User: What surface does this minibinder cover on its target, the quinol monooxygenase YgiN from Microbacterium?
Target: MIRTILTFDVPLDRIDSILDAYEREDILQRSMDEAGGVAADISVATDGSGRVLVTALWPDEAAYQRWVDNPFRAESNGRLGELMNGVVGVGQTFRVMSGAEG
Starting binder: SRIEERFRERFEELRERLEELIERGEGSEEDEEEYHELINQANFYLYSPGAGESEEHQELIEAKNEAIEAYREYYEKNNQ

Co-folded model of the target and the binder:
């Protein structure tokens, strides 16, 4: 499997609006449905820093690569855009080597 | 990717048009609509799960930020 992460820092007074936009636009679920992804989530750092983490799990590198090139990603017209003005995101990609479930 | 290149091109074209409107002291409802649509589309791409690390990705972010600054100046001048 392939795991992707996206981290970005936002002012604390914008966090609720950003999370609401992700939920209202159903960004995580729509992306999984369109790409055949396994799971995704959005999390906020517990240290009060305003750091946000968006993760996703993809069945393999080919599925992830098809998502990278998927024109669906260019079709959204939601409200997240202006909320993210000035926000810098950092993306990373990992191969999952082992895991466990609780 | 070609998607990132196309977004970058659209942002650069829009920035140039906004700069011309600022210089002439003119407004354009069409360019305002394009700005909001382009921002929303690009941010869905950039903040969807699976964000990339490529040079094209960074160039898109830079072009977007430059267009945002041009739009802020445009808006301030046309709403004084």

Model: It covers a hydrophobic patch of strands and helices, including target L6, F8, L28, V54 and M84, and the neighboring stretch around target R73. The binder presents mainly its second helix and the following loop. Every structure here, and every gain, loss or tie, is a computed estimate, not a measurement.

User: How does Y45F+G50S fare, in helix 2 and the loop?

Model: It is inferior to the starting design by the score. Binder Y45 lies against target R73, and G50 makes a backbone hydrogen bond to target Y64. The variant has no reliable pose, so the cause is unclear, though serine may restrict a loop shape that glycine allows.

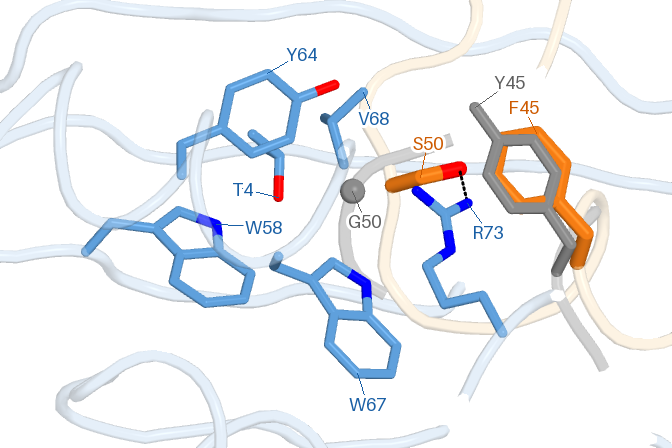
Y45F+G50S near target Y64, W67 and R73, with old side chains gray, new ones orange and target residues blue. Dashes in these pictures mark polar contacts in a single prediction; a bond that most other predictions lack is treated as absent in the text.

User: And Y45Q+S48A?

Model: By the score, it is inferior. The binder gives up the ring beside target R73 and the serine hydroxyl near target W67. With no dependable placement, neither loss can be singled out.

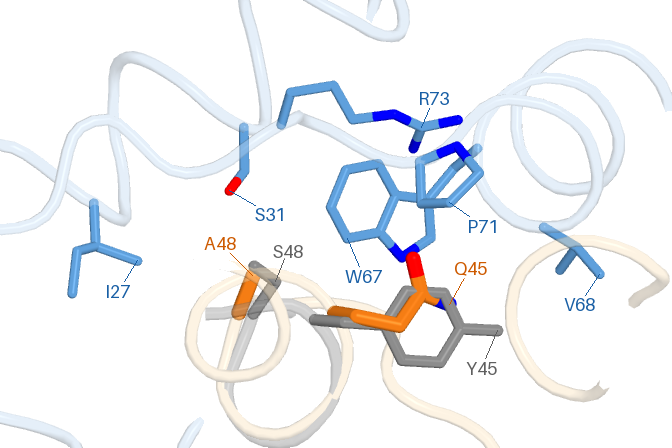
Y45Q+S48A near target W67, V68 and R73.

User: What about N40Y+P49I?

Model: This design is inferior, and its position is uncertain. Binder N40 touches target N77 and G78, while P49 nestles among target L28, S31 and V54. Isoleucine stays hydrophobic but lacks the ring that may hold the loop in shape.

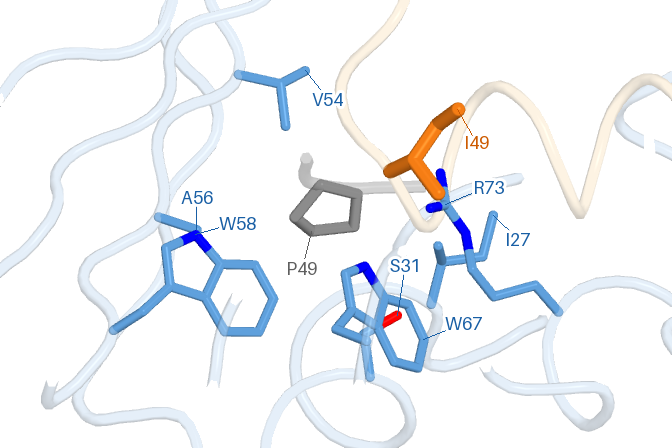
P49I, overlaid on the earlier pose, near target S31, V54 and W67.

User: N40Y+Y47E+A51H?

Model: The score rates it inferior, and no clear pose emerges. Glutamate would put a charge where binder Y47 meets target F8, M84 and V87, and histidine adds bulk where A51 meets target L6. Either could hurt, as could N40Y.

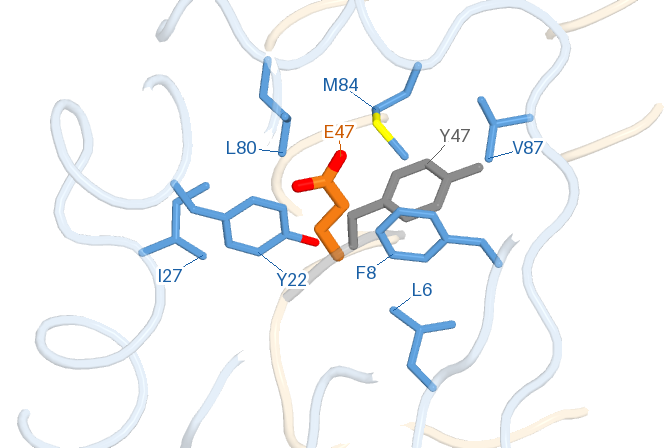
Y47E, overlaid on the earlier pose, near target F8, M84 and V87.

User: What of I39L+N43L+F44M, all in helix 2?

Model: It comes out inferior, with no trustworthy pose. Binder I39 only grazes the target, and F44 rests against target I27, F72 and R73. Leucine cannot reproduce the hydrogen bond from N43 to the target G81 backbone, which is one possible cost.

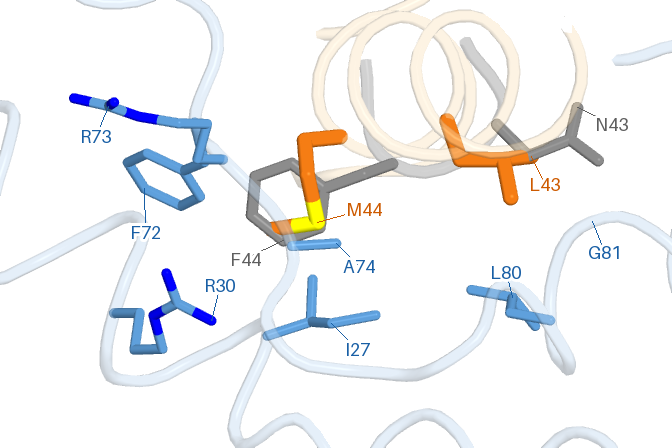
N43L+F44M near target I27, F72 and G81.

User: How does Y47F+N65Q do?

Model: It is far superior by the score and becomes the incumbent. Binder F47 loses tyrosine's hydrogen bond to the target V87 backbone, but keeps the packing with target F8, M84 and V87 and adds G89. This greasy pocket plausibly prefers a ring without a hydroxyl. Position 65, in helix 3, makes no lasting contact either way, although its contribution is not tested separately.

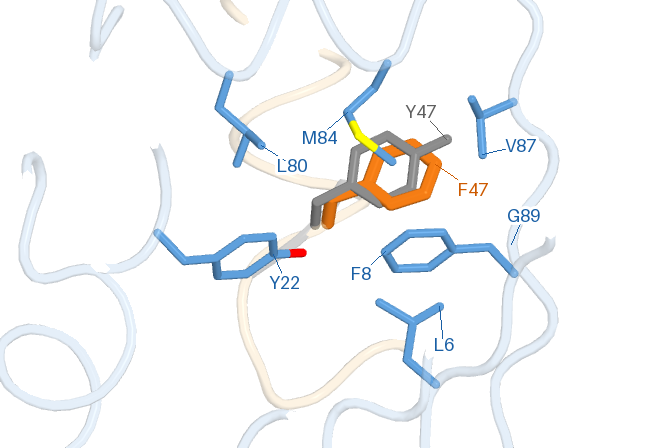
Y47F near target F8, M84, V87 and G89.

User: Next, A51G+E53Q in the loop?

Model: It ties with the incumbent, which stays. Glycine gives up the contact with target L6. Binder Q53 stops packing against target G91 and Q92, but hydrogen-bonds to both backbone and side chain of target T93, perhaps an even trade.

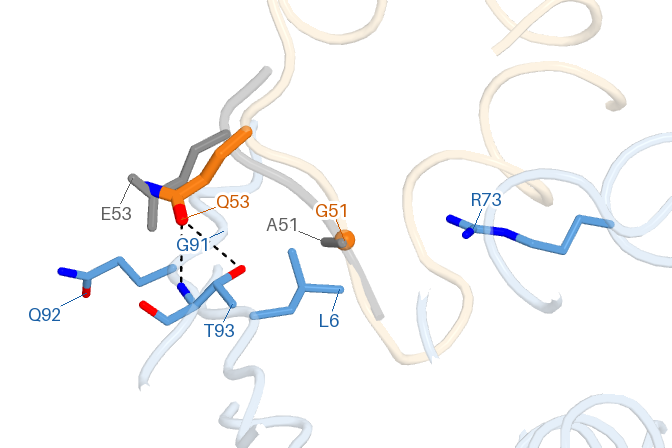
A51G+E53Q near target L6, Q92 and T93.

User: And F44Y+Y45I+A51V?

Model: The score is about level, so nothing carries forward. Binder Y44 shifts toward target L80 and hydrogen-bonds to target E25 and G78. I45 stays against target R73 but loses tyrosine's bond to the target V68 backbone, while V51 still touches target L6. The new polar contacts bring no net gain.

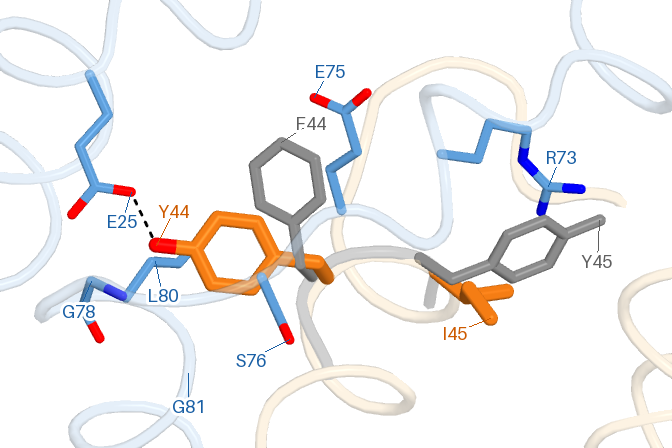
F44Y+Y45I near target E25, R73 and G78.

User: What happens with L46N+K64P?

Model: The result is inferior. Neither binder position has much contact with the target, though E53 loses its hold on target Q92 and T93. Proline inside helix 3, or a polar replacement for leucine in helix 2, may disturb the binder's own fold.

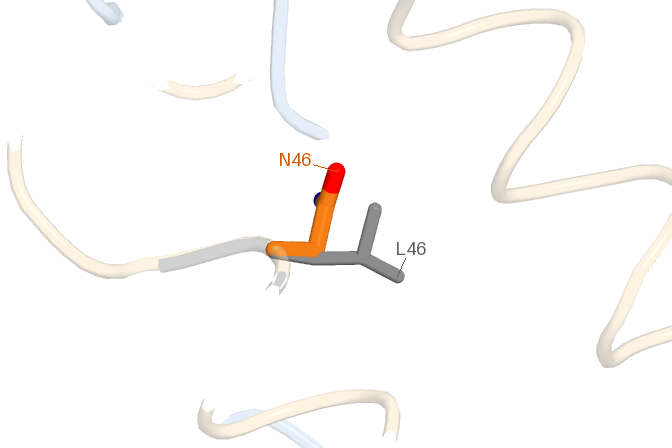
L46N, with no target residue close enough to draw.

User: F44W+F47L?

Model: It is far inferior by the score, without a credible pose. Tryptophan adds bulk beside target I27 and F72, while leucine may underfill the pocket at target F8 and M84.

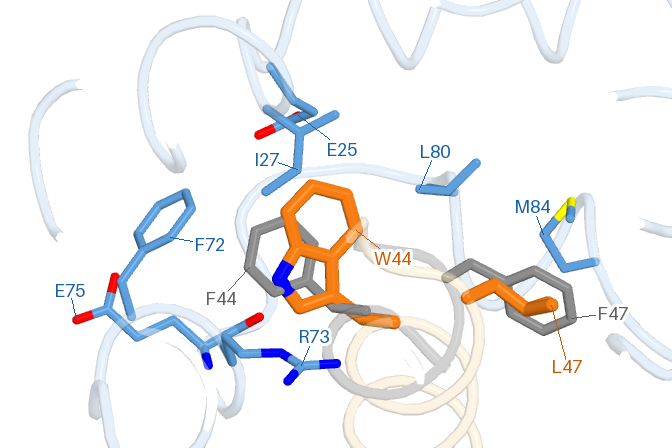
F44W+F47L near target I27, F72 and M84.

User: How about F47Y+E53K?

Model: This pair is far inferior and cannot be placed reliably. It returns the hydroxyl to the pocket at target F8 and reverses the binder's charge beside target Q92 and T93. That fits a preference for F47, but lysine may share the blame.

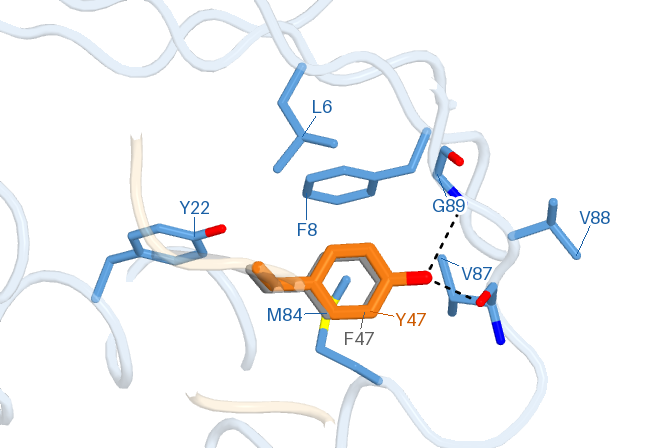
F47Y near target F8, M84 and V87.

User: And F44K+F47R?

Model: By the score it is far inferior, with no settled pose. Two binder rings become positive side chains. Lysine would sit near target R73 and arginine in the hydrophobic pocket, both probably poor settings for that charge.

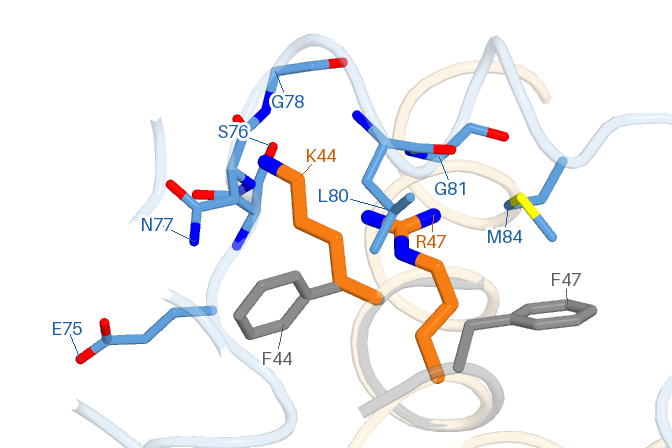
F44K+F47R, overlaid on the earlier pose, near target S76, L80 and M84.

User: What does F7L+G52D+E53Q do?

Model: It matches the incumbent without replacing it. Binder D52 gains hydrogen bonds to target Y64 and a salt bridge to target R73. However, L7 in helix 1 loses target A74, and Q53 bonds to target G91 instead of T93. Gains and losses may cancel.

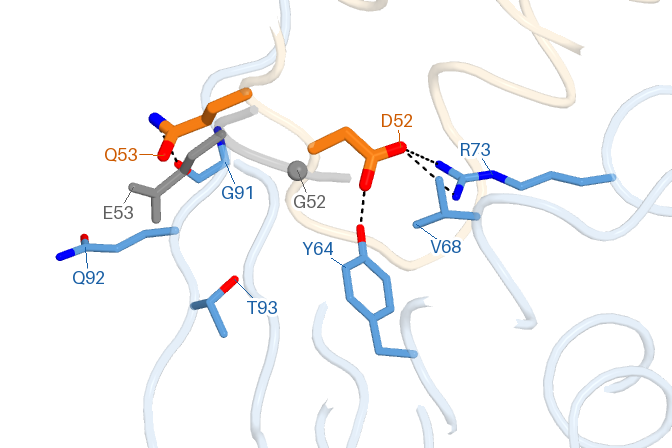
G52D+E53Q near target Y64, R73 and G91.

User: S1N+A51R+E53Q?

Model: The design is far inferior, and its placement is unresolved. Binder S1 is peripheral, and E53Q has appeared in ties, so suspicion falls on arginine, which is long and charged where alanine fits against target L6.

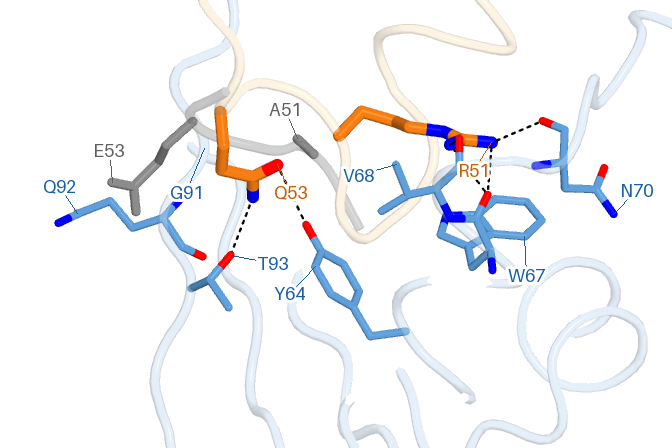
A51R+E53Q near target Y64, W67 and Q92.

User: How does F44S+A51G compare?

Model: Far superior by the score, it takes over as the incumbent. Binder S44 touches target A74 in place of the ring's contacts with I27, F72 and R73. G51 leaves target L6, and its backbone hydrogen-bonds to target R73. Smaller residues may let the binder settle more comfortably. Since A51G earlier only tied alongside E53Q, the gain may need serine or the pair.

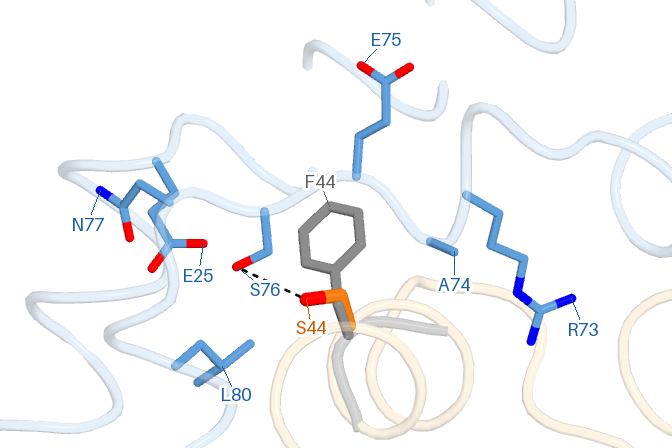
F44S near target R73, A74 and S76.

User: And L21M+G52D+I68V, spread across the binder?

Model: It is superior and becomes the incumbent. Binder D52, where glycine hardly touched, hydrogen-bonds to target Y64 and pairs with target R73. The G51 backbone switches from target R73 to Q92 and T93. Binder M21 has no persistent contact and V68 only brushes target N85, yet the credit cannot be divided.

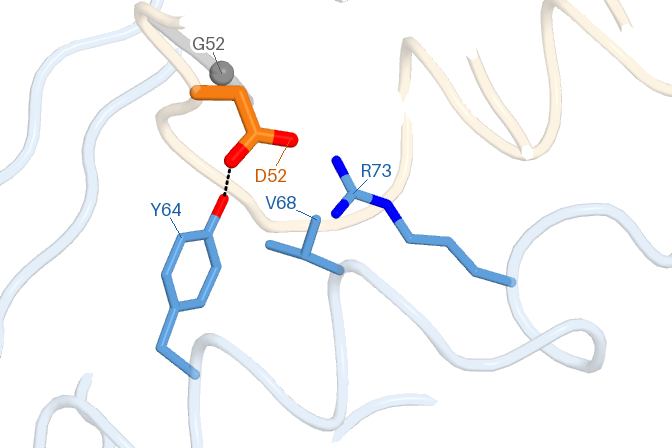
G52D near target Y64, V68 and R73.

User: What about Y35R+Y45F in helix 2?

Model: The score puts it far inferior, and no pose is convincing. Binder Y35 only skims target N85, whereas Y45 hydrogen-bonds to the target V68 backbone, which phenylalanine's side chain cannot do. Both designs containing Y45F lose, but the one with Y45I ties, so the missing hydroxyl is an incomplete explanation.

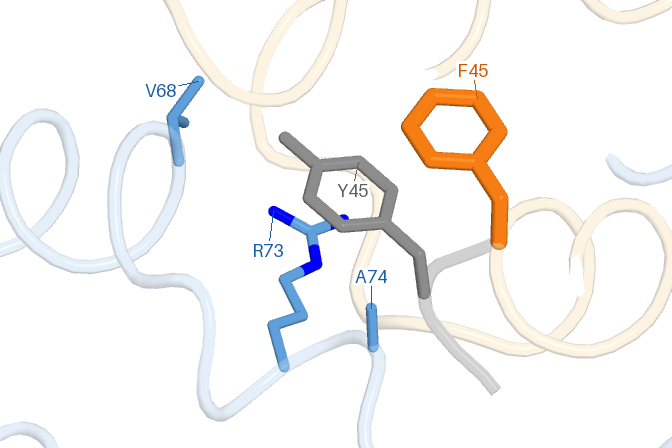
Y45F, overlaid on the earlier pose, near target V68, R73 and A74.

User: H36K+D52G?

Model: It is on a par with the incumbent, which stands. The binder loses the H36 hydrogen bond to target E82 and the aspartate's links to target Y64 and R73. The backbones of binder G50 and G51 pick up Y64 and R73 instead. The loop seems to have two workable arrangements, so the salt bridge looks dispensable.

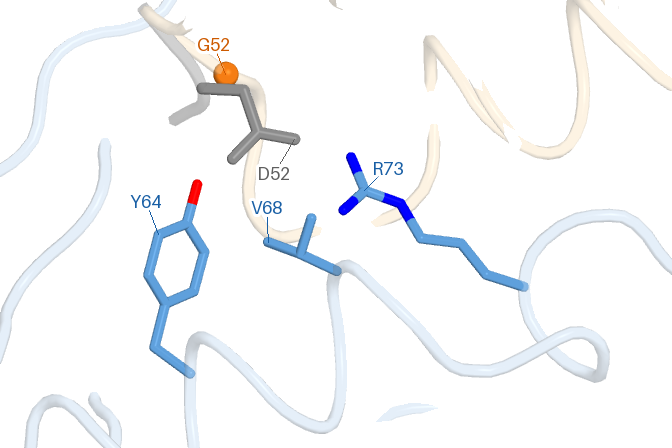
D52G near target Y64, V68 and R73.

User: And E4Q+E53Q+K77A?

Model: The score hardly moves, and the changes are not kept. Binder position 4 only grazes target V68, and 77 stays clear of the target. Q53 trades a hydrogen bond to the target T93 backbone for one to G91, suggesting that this strand needs no negative partner.

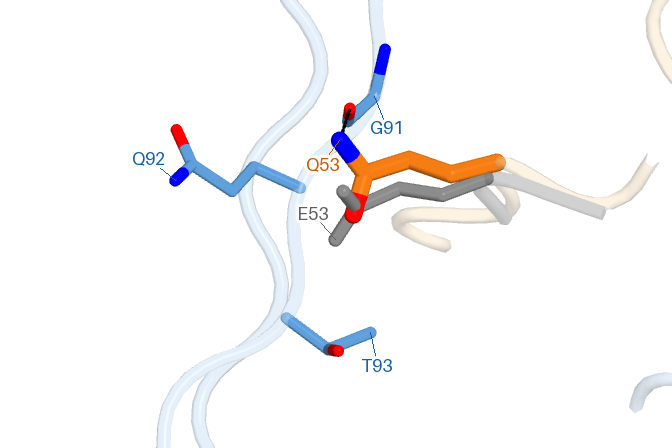
E53Q near target G91, Q92 and T93.

User: Which design is best overall?

Model: The incumbent carrying L21M+F44S+Y47F+A51G+G52D+N65Q+I68V is far superior to the start by the score, and its interface is predicted with confidence.
Final binder: SRIEERFRERFEELRERLEEMIERGEGSEEDEEEYHELINQANSYLFSPGGDESEEHQELIEAKQEAVEAYREYYEKNNQ

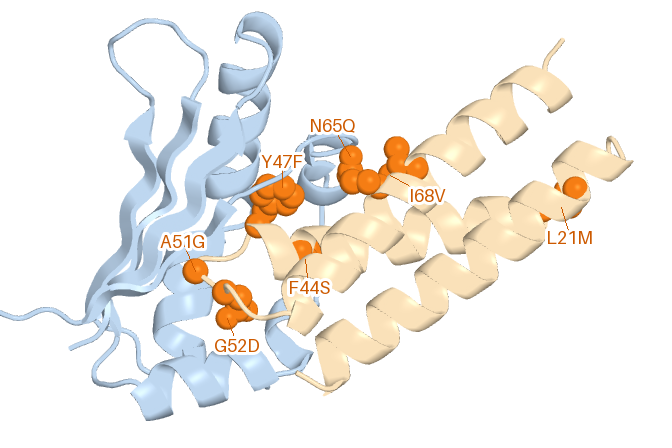
The final complex, with the target pale blue, the binder pale orange and side chains that differ from the start as orange spheres.

User: What does this target want from a binder?

Model: The predictions favor a hydrophobic core contact made by binder F47, against target F8, M84 and V87, and P49, against target L28, S31, M32 and V54. Binder Y45 lies along target R73 and bonds to the target V68 backbone, while N40 and N43 supply amides for the backbone of target E82 and G81. Small residues, serine at binder 44 and glycine at 51, do best together, although larger ones can be tolerated. Position 52 accepts aspartate or glycine, and 53 glutamate or glutamine.

The predictions argue against charge at binder 47, large polar side chains at 51, proline within helix 3, and replacing P49 or G50. These are inferences, because every design combines changes. Extra hydrogen bonds or salt bridges alone do not reliably improve predicted binding.